# Nanobody replacements against an IraD/Gp25-like protein

The surface covered by this binder combines a stretch of β-strands, rich in valine and other nonpolar residues, with a helix bearing both acidic and basic side chains. It belongs to an IraD/Gp25-like domain-containing protein from Lachnospiraceae, and the sequence shown may be one domain of that protein.

Target: MAVVFVGFDYMNEEIVAEIKRNVTALLETPEGSCPGDRAYGISFDFVDMPINVAKNLAALSVIDKLEVYEPRVELKEITTETDLESGHLKNIYLIGPNKDYEETEADEE

Starting nanobody: QVQLQESGGGLVQPGGSLRLSCAASGSDIEDYNMGWYRQPPGKQREWVATIVPGGNTVYADSVKGRFAISRDNAKNTVYLQMNDLKPEDTAVYYCNAEENGRDSWGQGTQVTVSS

Modelled complex:
């Protein structure tokens, strides 16, 4: 999978880097694989489904997990493509700022 | 840390084409999200296109069908082919490399689309 971040140019550079690290770690971690938090991460149970079904399930899972683990962002778009080398589905997540979130200066790291 | 140098900017008439290059050094770019951003006069920098590891591409709506991002891993270089250029495409274009929340930026190359 791949994550593309857009629309953060107005934000503090250190905060943007934190957001990018948090989102990338969340989306690359299989749910249940984090010893300190079994809910952390994304379920991959849908990877063998038809593309349109897998895309919808991936979007819902990502939206739900971002609300919990990095509420400063929102999912803008998801593109599901076949990886030419592996033949497996590859999701490309377009991530932007969450317009409804009030930014805090004391964000935990 | 990767270092980036853009080239290929210039003055072009509306409807014209340019190809920008971004030469990278210090790390292999194969595993980075490589992107192009642009800053129009008097505006905030905006995203244009990204090529992700494995070669998939995504584009801003304003450039879809006109611009194409590509990568040559052997040359450690990223390209932006810009076709059907419009005055609204006038901007300083920046190359970006992103990995694990870490961004590297080039110095920028000026593209001016004017009759």
């Amino acid at each position: 999978m791949a994550v593309v971040f857009v629309g953060f140019d107005y934000m503090n550079e250190e905060i943007v880097a934190e957001i990018k690290r948090n989102v990338t770690a969340l989306l690359e971690t299989p749910e249940g694989s984090c010893p300190g938090d079994r809910a952390y991460g994304i379920s991959f149970d849908f990877v063998d489904m038809p593309i349109n079904v897998a895309k919808n399930l991936a979007a819902l899972s990502v939206i739900d997990k971002l609300e919990v683990y990095e509420p400063r962002v929102e999912l803008k778009e998801i593109t599901t493509e076949t990886d030419l080398e592996s033949g497996h589905l590859k999701n490309i997540y377009l991530i932007g700022p969450n317009k409804d979130y009030e930014e805090t200066e004391a964000d935990e790291e | 840390q990767v270092q980036l140098q853009e080239s290929g900017g210039g003055l072009v008439q509306p409807g014209g084409s340019l190809r920008l290059s971004c030469a990278a050094s210090g790390s292999d770019i194969e595993d980075y999200n490589m992107g192009w951003y642009r800053q129009p006069p008097g505006k905030q920098r905006e995203w244009v296109a990204t090529i992700v590891p494995g070669g998939n591409t995504v584009y801003a709506d304003s450039v879809k069908g006109r611009f194409a991002i590509s990568r040559d891993n052997a040359k450690n270089t990223v390209y932006l082919q810009m076709n059907d250029l419009k005055p609204e495409d006038t901007a300083v274009y920046y190359c970006n490399a992103e990995e694990n929340g870490r961004d590297s930026w080039g110095q920028g190359t000026q593209v001016t689309v004017s009759s």

All structures and binding effects described here are computed predictions, not measurements. Residues are numbered sequentially along each chain, not by an antibody scheme. Every replacement is in the binder, and each trial is compared with the parent sequence, the best design up to that point.

## Asn33Trp/Asn56Glu

What happens with tryptophan at position 33 in CDR1 and glutamate at 56 in CDR2? The predicted effect is strongly negative, and the variant cannot be placed reliably on the target. In the parent, Asn33 hydrogen-bonds to the backbone of target Val3, and Asn56 to target Glu81 while resting against Ile92. Tryptophan may be unable to reproduce the first bond, and glutamate may repel Glu81, but the trial cannot separate these effects.

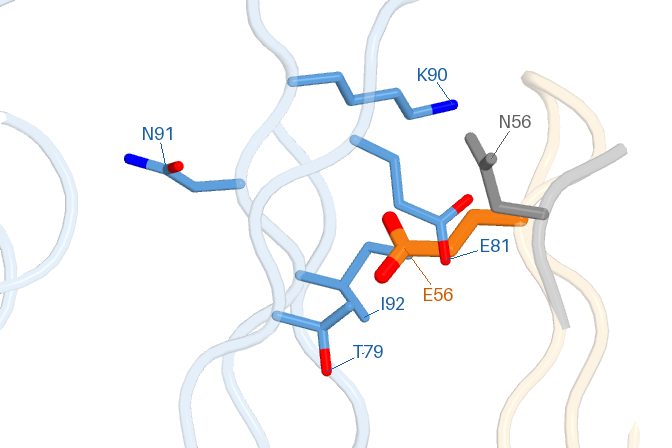
Asn56Glu, laid onto the parent's pose near target Glu81, Lys90 and Ile92, with the old side chain gray, the new one orange and target residues blue. These views use one predicted model apiece and draw its polar contacts as dashes; only those that persist from model to model count as bonds in the text.

## Gly101Leu/Asp103Leu

How do two leucines fare in CDR3? The variant scores below the parent sequence. Leu101 lies against target Lys20 and Arg21, adding contact where glycine offered little. Leu103, however, gives up aspartate's salt bridge to Lys20. Binder Glu98 forms its own bridge to that lysine, which apparently does not compensate.

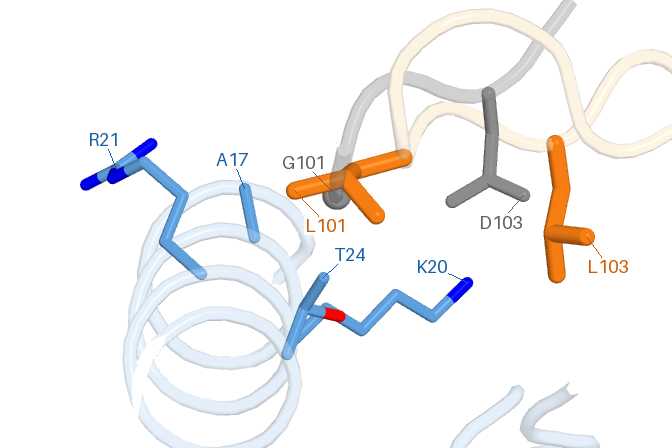
Gly101Leu/Asp103Leu with target Ala17, Lys20, Arg21 and Thr24.

## Thr50Ser/Asp103Ser

What does serine do at both 50 in CDR2 and 103 in CDR3? The pair is predicted to be deleterious. Ser50 keeps threonine's contact with target Val4, but Ser103 only grazes Lys20. Binder Glu98 again pairs with the lysine, and binder Asp61 comes near the like-charged target Glu77. The lost Asp103 salt bridge is a plausible cause, shared with the previous trial.

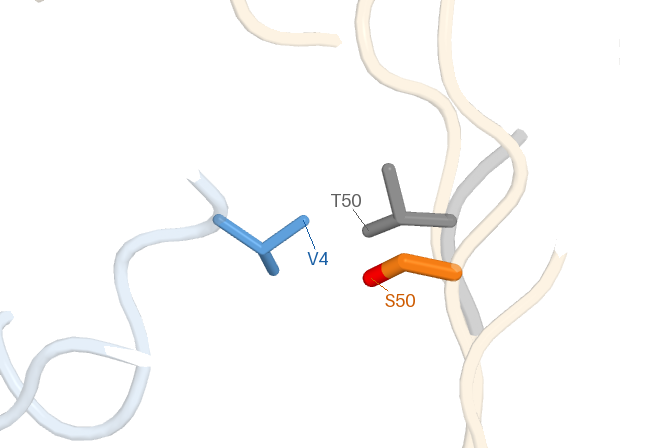
Thr50Ser beside target Val4.

## Pro53Gly

Does it matter if the CDR2 proline becomes glycine? The replacement is predicted to be neutral, so the parent sequence stays. Position 53 hydrogen-bonds to target Lys90 through its own backbone, and glycine preserves that bond. The proline ring seems to contribute little here.

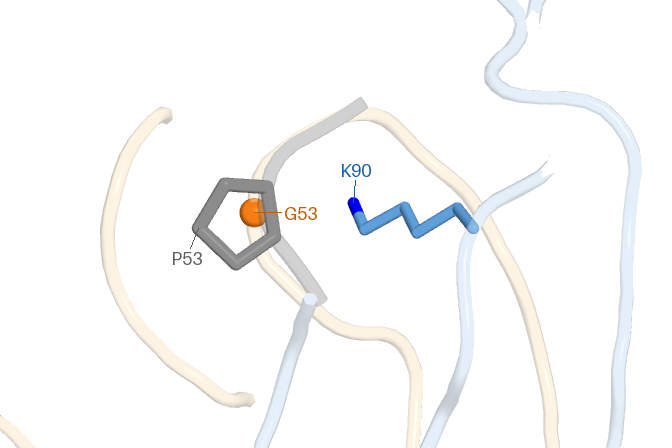
Pro53Gly beside target Lys90.

## Thr50Tyr/Asn56His

How does CDR2 respond to two aromatic rings? This variant scores far below the parent, and its binding arrangement is uncertain. Tyrosine may be too large for the space Thr50 occupies against target Val4, while histidine may fit poorly where Asn56 meets target Glu81 and Ile92. Either or both could be responsible.

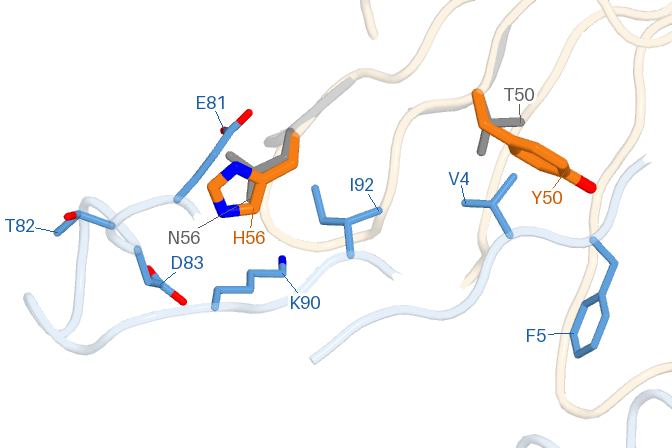
Thr50Tyr/Asn56His, laid onto the parent's pose near target Val4, Glu81 and Ile92.

## Asn33Asp/Asn100Gly

What follows from aspartate at 33 and glycine at 100 in CDR3? The pair is predicted to be strongly deleterious, with no dependable model of the complex. Aspartate resembles asparagine in shape but lacks its hydrogen-bond donor, which could matter at the backbone of target Val3. Asn100 only brushes target Arg21, although glycine there might loosen the loop.

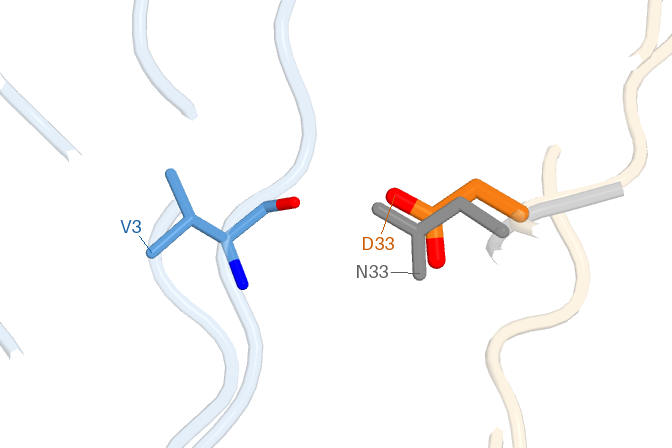
Asn33Asp beside target Val3.

## Asn33Ile

What about isoleucine alone at position 33? The predicted effect is strongly negative, and the binder's placement is again unresolved. This time the loss belongs to a single replacement. Isoleucine's branched hydrocarbon side chain cannot hydrogen-bond to the backbone of target Val3, suggesting that asparagine's small polar amide helps anchor the binder.

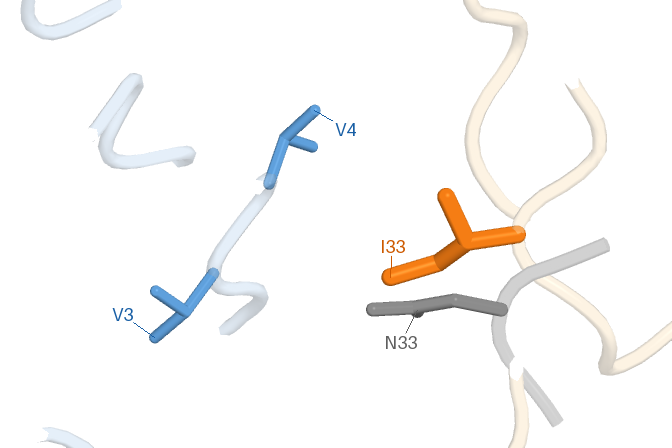
Asn33Ile with target Val3 and Val4.

## Asn56Lys/Gly101Ile

How does lysine at 56 combine with isoleucine at 101? The result scores far below the parent sequence and yields no trustworthy complex. Lysine might seem a natural partner for target Glu81, but it is much longer than asparagine, and target Lys90 is also nearby. Isoleucine may separately restrict the CDR3 backbone near target Ala17 and Lys20, so the cause remains open.

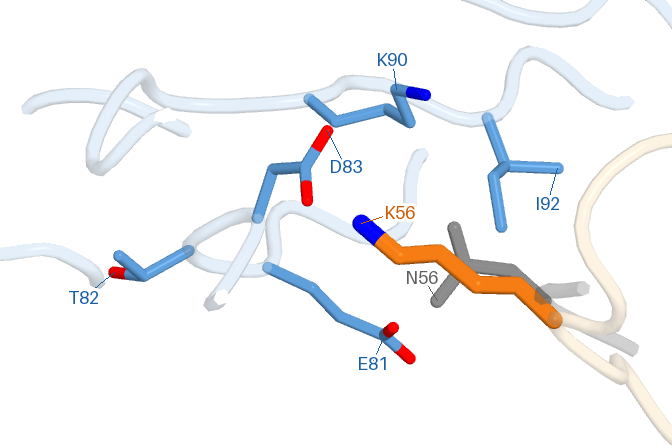
Asn56Lys with target Glu81, Asp83, Lys90 and Ile92.

## Asn33Phe/Pro53Asp

What comes of phenylalanine at 33 together with aspartate at 53? The pair is predicted to be deleterious. Phe33 leans against target Ala2, so a large residue can fit here, but the hydrogen bond to Val3 is gone. Asp53 keeps the backbone bond to target Lys90 and adds a salt bridge, while binder Glu98 gains one to target Lys20. These additions may be worth less than the bond lost at 33.

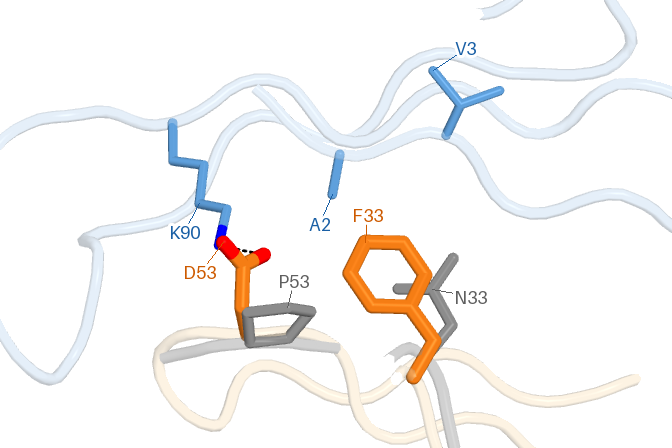
Asn33Phe/Pro53Asp with target Ala2, Val3 and Lys90.

## Asp103Ile

What is the effect of isoleucine by itself at 103? It is predicted to be strongly deleterious, leaving the binding mode in doubt. Isoleucine cannot form aspartate's salt bridge to target Lys20. Variants with leucine or serine here also score below the parent, which points to a need for the negative charge. Isoleucine's branching near the backbone may add a further cost.

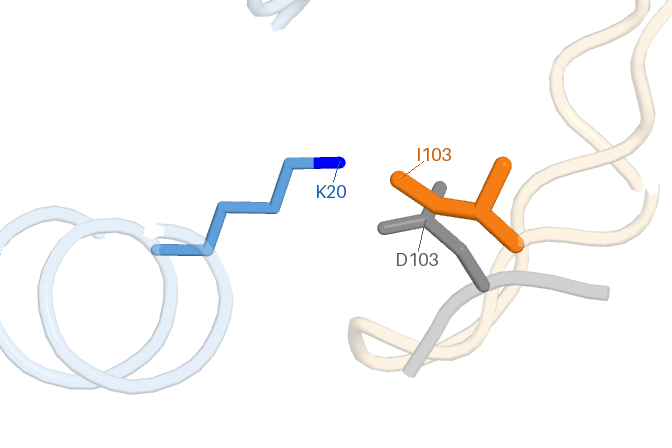
Asp103Ile beside target Lys20.

## Glu98Ile/Gly101Asp

What if CDR3 loses an acid at 98 and gains one at 101? The predicted effect is strongly negative, and no convincing complex emerges. In the parent, both positions make only light contact with the target helix around Lys20, so their contacts do not explain the size of the loss. The placement of the charge or the shape of the loop may matter.

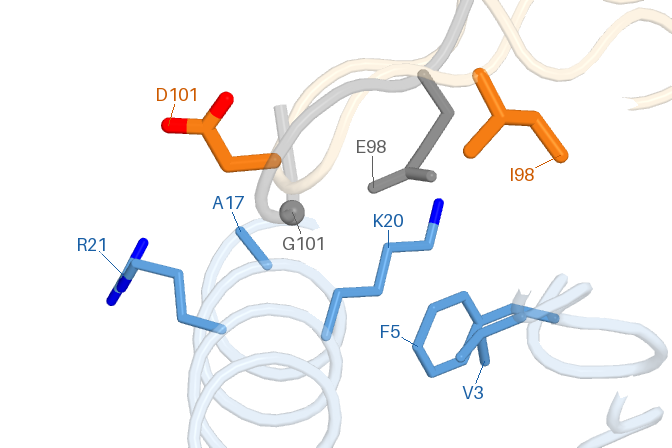
Glu98Ile/Gly101Asp with target Phe5, Ala17, Lys20 and Arg21.

## Thr50Ser/Asn100Ser

How do serines at 50 and 100 compare with the parent? The pair is predicted to be neutral and is not carried forward. Ser50 still meets target Val4, and Ser100 remains at the fringe of target Arg21. Since Thr50Ser is tolerated here, Asp103Ser is the likelier cause of the loss with Thr50Ser/Asp103Ser.

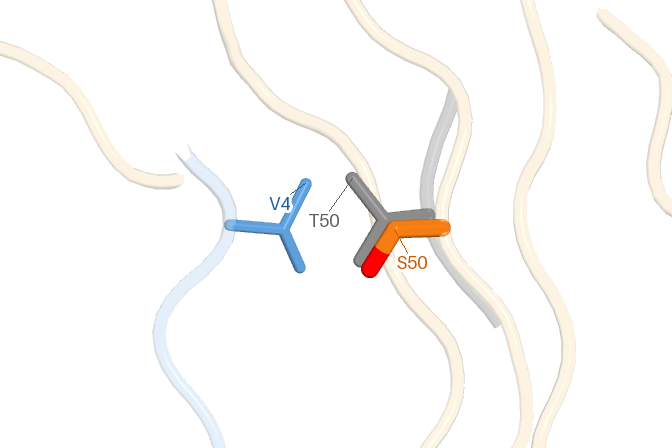
Thr50Ser next to target Val4.

## Gly101Leu

What does leucine at 101 do on its own? It is predicted to be beneficial, and this variant becomes the parent sequence. Leu101 settles against target Lys20 and Arg21, whose long hydrocarbon stems can support a nonpolar side chain, and its backbone hydrogen-bonds to Lys20. Binder Glu98 gains a salt bridge to Lys20, while binder Arg45 loses some contact with target Asp9. Gly101Leu/Asp103Leu differs only at 103, so its loss traces to Asp103Leu.

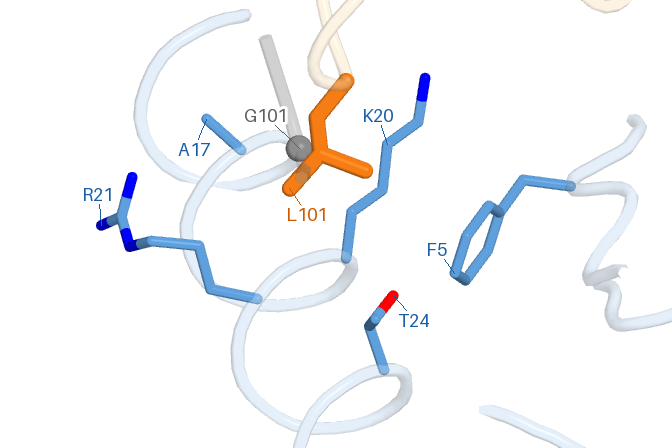
Gly101Leu with target Phe5, Ala17, Lys20, Arg21 and Thr24.

## Val58Thr

How does threonine serve in place of valine at 58 in CDR2? It scores below the new parent. Val58 sits against target Val4, whereas Thr58 only skims Val4, Thr79 and Ile92. The two side chains have nearly the same shape, so exchanging a methyl group for a hydroxyl probably suits this largely nonpolar patch poorly.

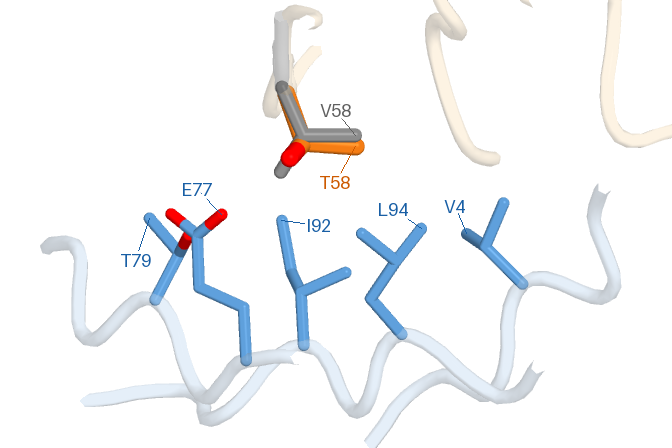
Val58Thr with target Val4, Thr79, Ile92 and Leu94.

## Pro53Phe/Glu98Asp

What results from phenylalanine at 53 and a shorter acid at 98? The pair is predicted to be strongly deleterious. Phe53 retains the backbone bond to target Lys90. Asp98 retains the salt bridge to target Lys20 but no longer lies along that side chain as glutamate does. These modest changes do not account for so large a drop, and neither replacement is tested alone.

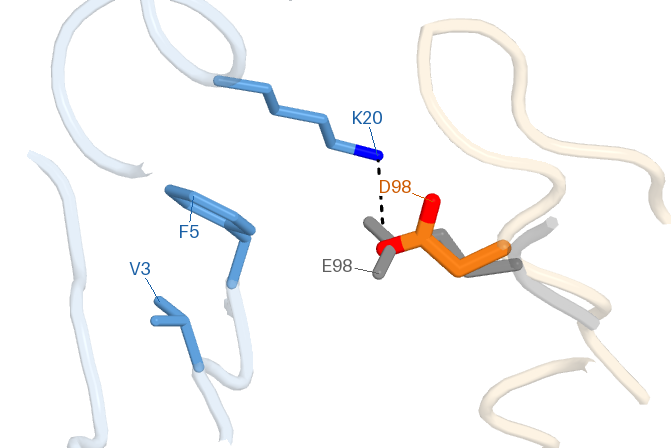
Glu98Asp with target Val3, Phe5 and Lys20.

## Gly54Asp

How is aspartate received at position 54 in CDR2? The predicted effect is negative. Glycine has little contact with the target, whereas Asp54 forms a salt bridge to target Lys90. It also approaches the like-charged target Asp83, and binder Pro53 loses its backbone bond to Lys90. The new bridge probably costs more than it provides.

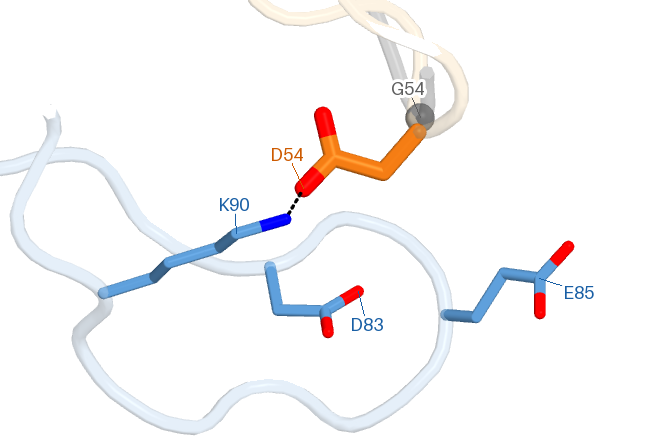
Gly54Asp with target Asp83, Glu85 and Lys90.

## Asn56Ser/Leu101Tyr

What happens with serine at 56 and tyrosine at 101? The variant scores above the parent sequence, and both replacements are carried forward. In this parent, Asn56 hydrogen-bonds to the backbone of target Thr82; Ser56 bonds to Glu81 instead and keeps the contact with Ile92. Tyr101 lacks leucine's backbone bond to target Lys20 but spreads across Ala17 as well as Lys20 and Arg21, as suits a broad aromatic ring. Binder Arg102 moves near the like-charged Arg21, while binder Glu30 leaves the vicinity of target Glu85. The gain cannot be assigned to either replacement alone.

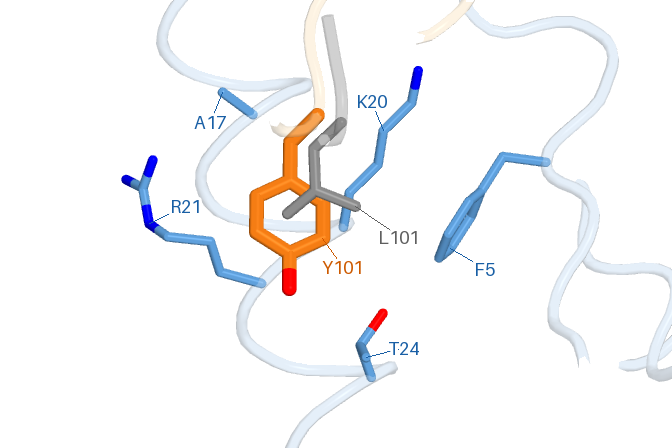
Leu101Tyr with target Phe5, Ala17, Lys20, Arg21 and Thr24.

## What the target wants from a binder

The best design overall carries Asn56Ser/Gly101Tyr relative to the start. It scores far above the starting nanobody, and its interface is predicted with confidence.

Final nanobody: QVQLQESGGGLVQPGGSLRLSCAASGSDIEDYNMGWYRQPPGKQREWVATIVPGGSTVYADSVKGRFAISRDNAKNTVYLQMNDLKPEDTAVYYCNAEENYRDSWGQGTQVTVSS

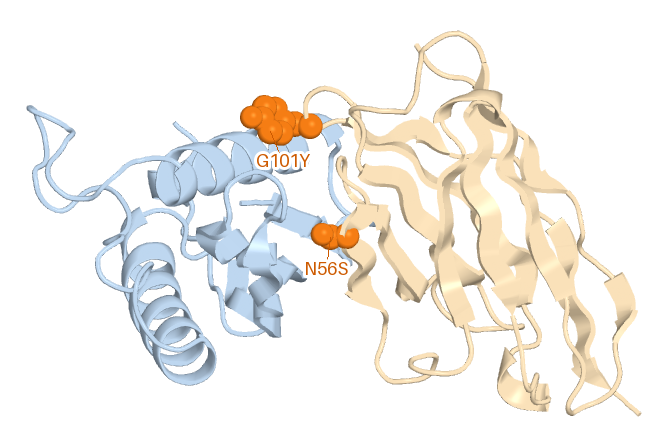
The whole final complex, with the target pale blue, the binder pale orange and side chains that differ from the start as orange spheres.

On the target's strands, the predictions favor compact side chains: Asn33 to hydrogen-bond with the Val3 backbone, threonine or serine at 50 and nonpolar Val58 against Val4, and a small polar residue at 56 beside Glu81 and Ile92. Binder Trp47 covers target Val6 and Leu94, and binder Val52 meets target Ala2, though neither is varied.

On the helix, the predictions favor binder Asp103 and Glu98 paired with target Lys20, and leucine or tyrosine at 101 lying across Lys20 and Arg21. Untested salt bridges complete the modelled interface, joining binder Arg102 to target Glu13 and Glu14, binder Arg45 to target Asp9, and binder Lys64 to target Glu77.

The predictions argue against giving up Asn33 or Asp103, making position 58 polar, or placing an acid at 54 near target Asp83. Bulk at 50 or 53, larger side chains at 56, changes at 98, and isoleucine or aspartate at 101 also look risky, although that evidence comes only from paired replacements.